# A nanobody against an Aquificota restriction endonuclease domain-containing protein

Target sequence, possibly a single domain of the protein: MPALAEKKKPKTTGEKKKGRPKIPDYLVYEILGNKKIYYRDYKKVLSGELPPEAVMGSSDLQAWIIFLITSFLSKKIDLKKYMVLINEVGYFYTPSRSKKWLNLDIAIINRKKLGKPAGTYLKVPPEVVIEVDTKADLKKFGSEMDYFLKKTETLLESGVKKVIWIFTKEKKLLVGEKGKRWFITDWDDNIDLIEDIKLNLHQLLKEESGE

Starting nanobody (VHH): QVQLQESGGGLVQAGGSLRLSCAASERTFSRYALGWFRQGPGKEREFAAAISRDGAITYYADSVKGRFTISRDNDKNTVYLQMNSLKPDDTAVYYCAAARNIALIDGQWGLENPYWGQGTQVTVSS

The site centred on a target strand running from Trp182 to Thr185. Around it lay the hydrophobic helix residues Met145 and Leu149, the charged Glu170, Lys172 and Arg181, and an acidic loop containing Asp186, Asp188 and Asp189. The starting nanobody paired its CDR3 backbone with the strand, while CDR2 reached Glu170, Lys172, Ile184 and the acidic loop.

Numbering is sequential along each chain and follows no antibody scheme. All structures were computed, and every verdict on binding is a prediction drawn from a modelled interface, with nothing measured.

## CDR2 beside Glu170 and Lys172

The first design, p.Ile57Leu, scored about level with the start. Binder Ile57 had rested against target Glu170 and Lys172, and leucine kept both contacts while also reaching Ile184. Elsewhere, binder Ile105 lost its packing against Arg181. The gain and loss may have offset each other, and the starting sequence remained the current lead.

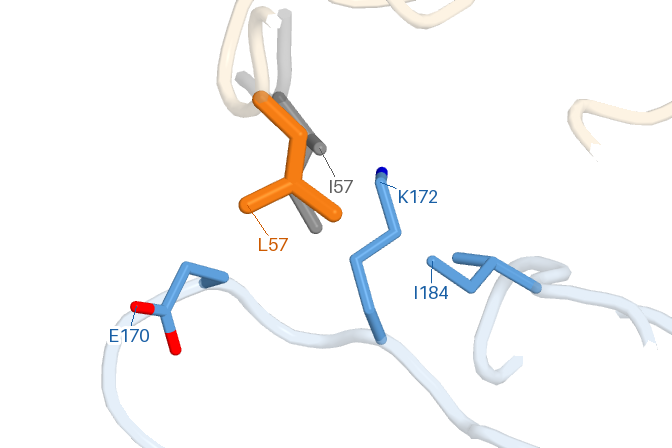
The p.Ile57Leu change, with the old side chain in gray, the new one in orange and target Glu170, Lys172 and Ile184 in blue. Dashes in these pictures mark polar contacts in a single prediction; the description keeps to bonds found in a majority of the models.

## CDR3 along the target strand

With p.Leu104Tyr/p.Ile105Thr, the modelled interface improved. Tyr104 retained leucine's packing against target Leu149 and Trp182 and its backbone hydrogen bond to Trp182. Thr105 replaced isoleucine's packing on Arg181 with a hydrogen bond. Binder Tyr59 also gained contact with Met145, and binder Ala103 with Arg181. A broad ring plausibly suited the hydrophobic patch, and a hydroxyl the arginine, but their contributions were not separated. Both changes were carried forward.

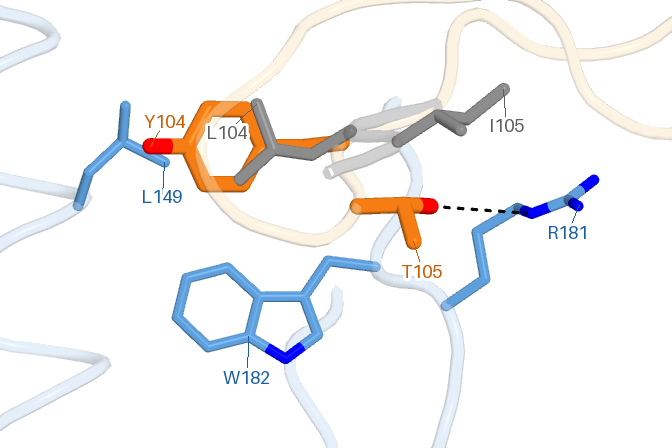
The p.Leu104Tyr/p.Ile105Thr changes beside target Leu149, Arg181 and Trp182.

Predicted binding was much weaker after p.Ile102Thr, which was dropped. Either residue made the same backbone hydrogen bond with target Ile184. Binder Arg53 gained a hydrogen bond to Thr185, while Tyr59 lost contact with Met145. These small shifts did not explain so large a decline, although a polar side chain may have sheltered the backbone pairing less well.

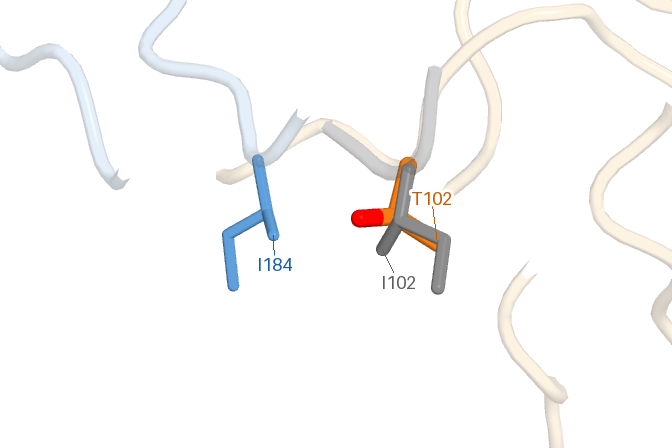
The p.Ile102Thr change next to target Ile184.

The calculation strongly favored p.Asn101Arg. Asn101 had packed against target Phe183 and hydrogen-bonded to Thr185. Arginine lay along both residues, formed a salt bridge with Asp189 and hydrogen-bonded to the backbone of Asn190. Its binder neighbour Arg100 gained a salt bridge with Asp188 and packing against Asp189, although Thr105 lost its hydrogen bond to Arg181. Arginine's length probably let it cover the strand and still deliver a positive charge to the acidic loop. This design became the current lead.

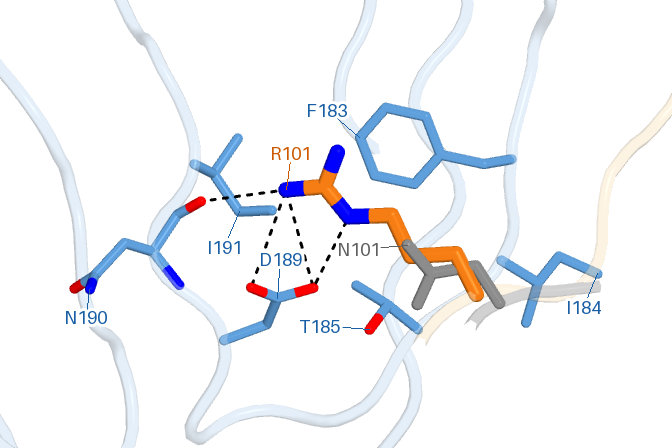
The p.Asn101Arg change with target Phe183, Ile184, Thr185, Asp189, Asn190 and Ile191.

## The acidic loop and its neighbours

The p.Arg53Phe design scored far below the current lead. Binder Arg53 had packed against target Asp186 and formed salt bridges with Asp186 and Asp188, whereas phenylalanine leaned on Lys172 and Thr185. Binder Ile57 lost contact with Lys172, and Arg100 lost its bridge to Asp188. New contacts from binder Arg31 to Asp186 and Asp188 did not make up the difference, nor did relief of the like-charge approach between binder Asp54 and Asp186. An uncharged ring seemed a poor substitute for a cation here, and Arg53 stayed.

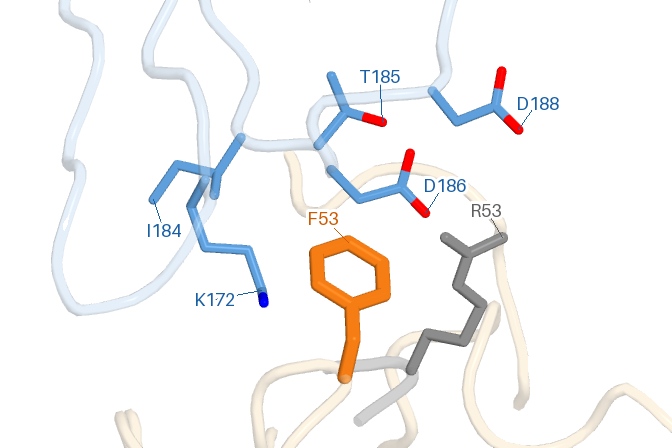
The p.Arg53Phe change among target Lys172, Ile184, Thr185, Asp186 and Asp188.

Next, p.Arg101Gln/p.Tyr104Ile was heavily disfavored by the calculation and was not kept. The nanobody could not be placed reliably, so its new contacts were unknown. Glutamine lacked the charge that Arg101 had offered target Asp189, and isoleucine lacked the ring that had lain against Leu149 and Trp182. This design alone could not assign the loss to either change.

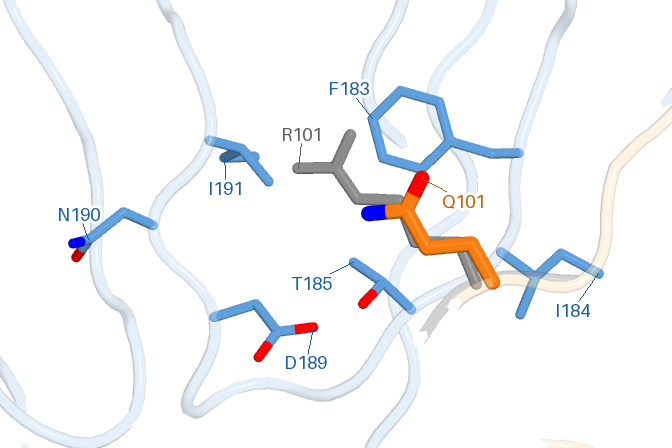
The p.Arg101Gln change with target Phe183, Ile184, Thr185, Asp189, Asn190 and Ile191.

For p.Asp54Asn/p.Arg101Tyr, predicted binding was far weaker, and no dependable arrangement emerged. In the current lead, binder Asp54 formed a salt bridge with target Lys172 while sitting near the like-charged Asp186. Asparagine would remove both attraction and repulsion, and tyrosine could not reproduce the bridge from Arg101 to Asp189. Either lost ion pair might have mattered, and neither change was retained.

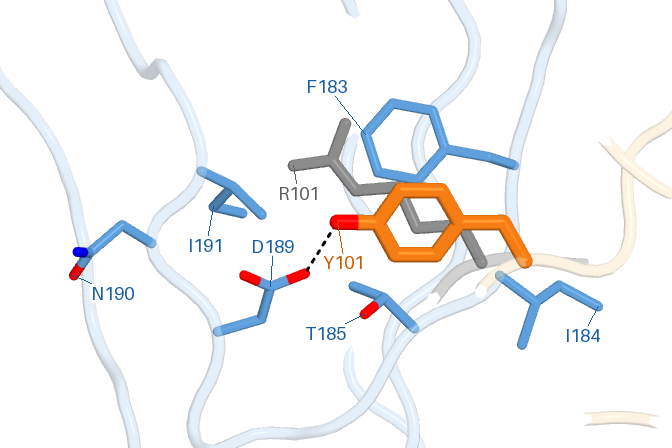
The p.Arg101Tyr change near target Phe183 to Thr185 and Asp189 to Ile191.

## Around Trp182 and the strand

The modelled interface deteriorated sharply with p.Tyr104Met. Methionine preserved the backbone hydrogen bond with target Trp182 and the contact with Leu149, but no longer packed against Trp182. Because this was a single change, it suggested that side-chain contact with the tryptophan mattered beyond the backbone pairing. Tyr104 was retained.

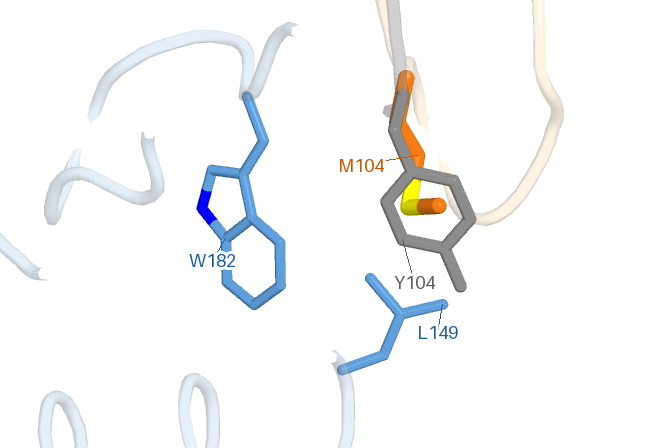
The p.Tyr104Met change against target Leu149 and Trp182.

The p.Thr105Leu change left predicted binding essentially unchanged. Thr105 only grazed target Arg181 in the current lead, and leucine packed against it. That added contact brought no clear benefit, suggesting a tolerant position at the edge of the interface. Threonine stayed.

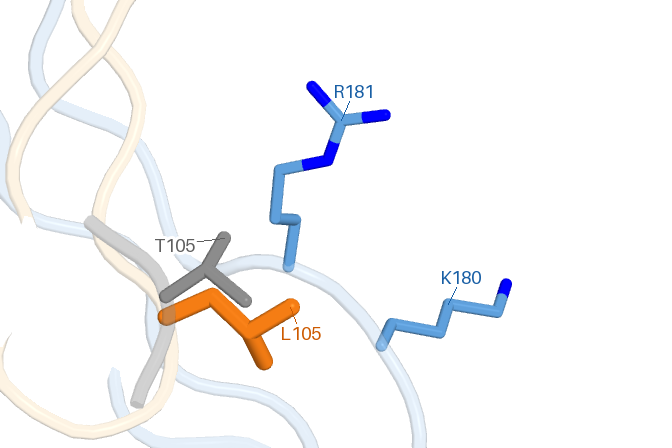
The p.Thr105Leu change beside target Lys180 and Arg181.

With p.Ile102Tyr, the design scored far below the current lead and was set aside. Ile102 had paired its backbone with target Ile184, but the tyrosine model was too uncertain for contacts to be read. Since threonine had also fared badly, this position may have needed isoleucine's combination of moderate size and nonpolar surface.

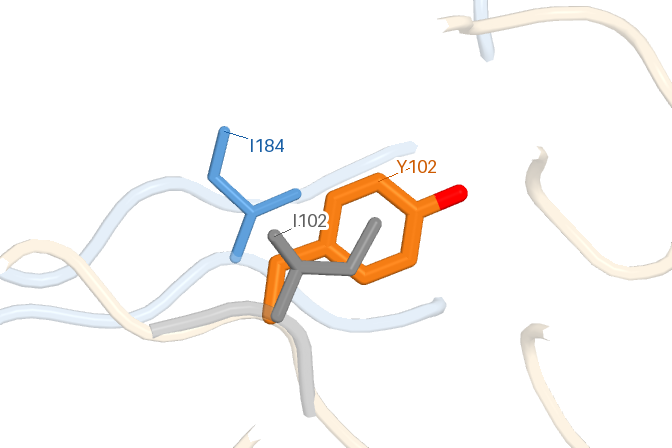
The p.Ile102Tyr change next to target Ile184.

## Between the acidic loop and the hydrophobic patch

The calculation was roughly indifferent to p.Arg100Lys. Binder Arg100 had formed salt bridges with target Asp188 and Asp189, hydrogen-bonded to the Asp188 backbone and packed against Asp189. Lysine kept only the packing, so the contacts did not explain the even result. A nearby positive charge may have been enough, but the current lead kept arginine.

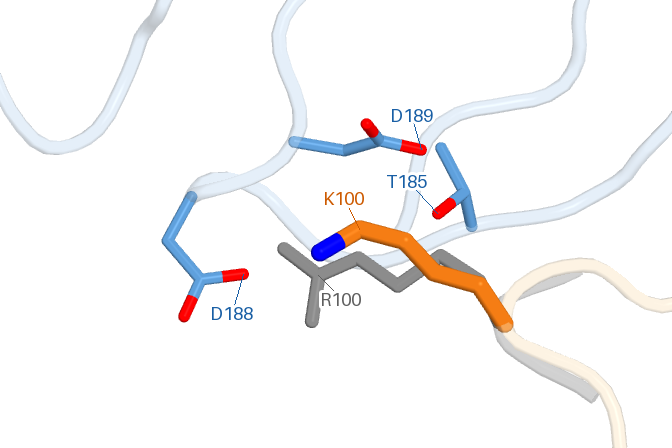
The p.Arg100Lys change with target Thr185, Asp188 and Asp189.

Predicted binding became much weaker with p.Tyr104Glu, which was discarded. Where tyrosine had covered target Leu149 and Trp182, glutamate gave no trustworthy placement. A carboxylate is costly to remove from water, and this hydrophobic patch probably offered little in return.

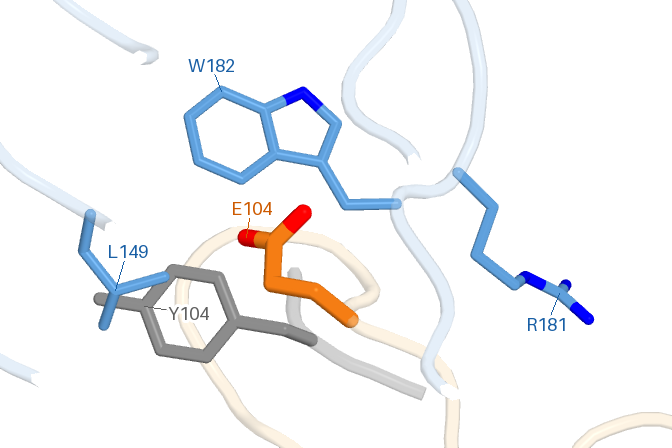
The p.Tyr104Glu change near target Leu149, Arg181 and Trp182.

The double reversion p.Arg101Asn/p.Tyr104Leu made the modelled interface deteriorate greatly. Asn101 touched target Phe183 and hydrogen-bonded to Thr185, but lacked arginine's links to Asp189 and Asn190. Binder Arg53 and Arg100 lost their bridges to Asp188, and Arg100 its packing on Asp189, while Thr105 regained its hydrogen bond to Arg181. Leu104 made the same kinds of contact as tyrosine. The visible losses thus lay at the acidic loop, although an effect of position 104 could not be excluded. The current lead stood.

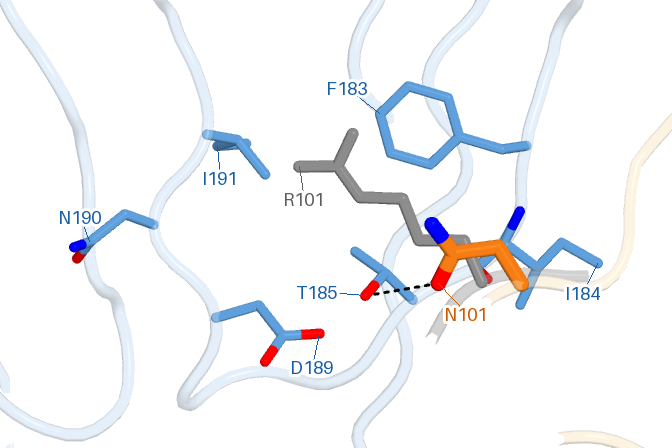
The p.Arg101Asn change with target Phe183, Ile184, Thr185, Asp189, Asn190 and Ile191.

The p.Arg100Tyr/p.Tyr104Lys design was strongly disfavored by the calculation, with no reliable model of the complex. It removed a positive charge facing target Asp188 and Asp189 and introduced one where tyrosine had met Leu149 and Trp182. Both changes were plausible liabilities, and neither was carried forward.

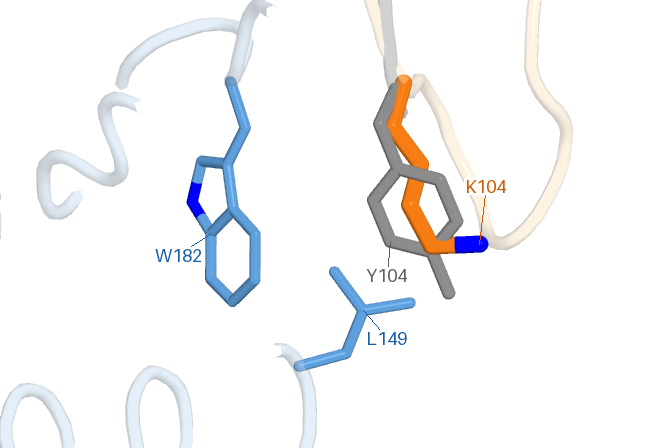
The p.Tyr104Lys change beside target Leu149 and Trp182.

The p.Tyr59Arg/p.Tyr104Ile design scored about the same as the current lead and did not replace it. Binder Tyr59 had rested on target Ile184, whereas arginine lay against Met145. Ile104 lost tyrosine's contact with Leu149 but kept both the packing and the backbone hydrogen bond with Trp182. A ring at 104 was therefore dispensable in this setting. Isoleucine may have sufficed by holding the Trp182 contact that methionine lost, or Arg59 may have compensated. The result also cast more suspicion on glutamine in the earlier p.Arg101Gln/p.Tyr104Ile design, without isolating it.

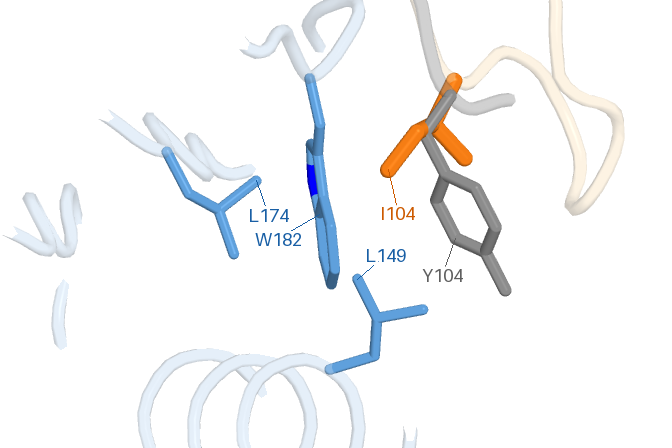
The p.Tyr104Ile change with target Leu149, Leu174 and Trp182.

## The whole interface

The best design was p.Asn101Arg/p.Leu104Tyr/p.Ile105Thr. Its interface was modelled with confidence, and its predicted binding was much stronger than that of the start.

Final sequence: QVQLQESGGGLVQAGGSLRLSCAASERTFSRYALGWFRQGPGKEREFAAAISRDGAITYYADSVKGRFTISRDNDKNTVYLQMNSLKPDDTAVYYCAAARRIAYTDGQWGLENPYWGQGTQVTVSS

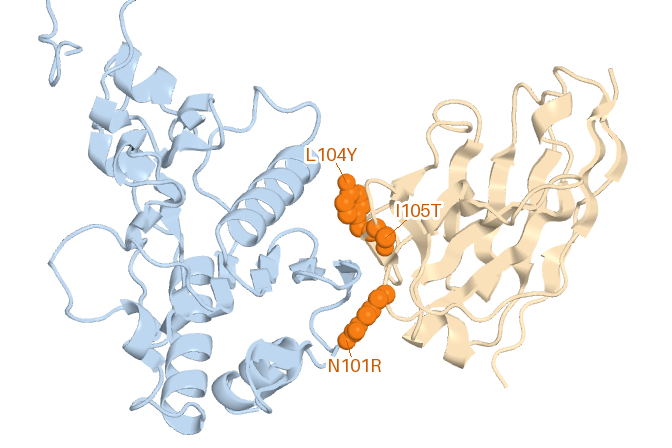
The final complex, with the target in pale blue, the binder in pale orange and the side chains that differ from the start as orange spheres.

The predictions favored a binder that paired CDR3 with the target strand and presented positive charge to the acidic loop. Arginine at binder position 101 gave the clearest gain, and arginine at 53 was much preferred to phenylalanine. Position 100 accepted either arginine or lysine.

Along the strand, the predictions favored isoleucine at binder position 102 and an uncharged side chain at 104 able to pack against target Trp182, with tyrosine the best supported. Binder Trp109 covered Met145 and Ile184 but was never varied, while positions 57 and 105 tolerated leucine. The calculations argued against threonine or tyrosine at 102 and methionine or glutamate at 104. They also disfavored every design that removed the positive charge at 100 or 101 or placed lysine at 104, although those changes were seen only in combination.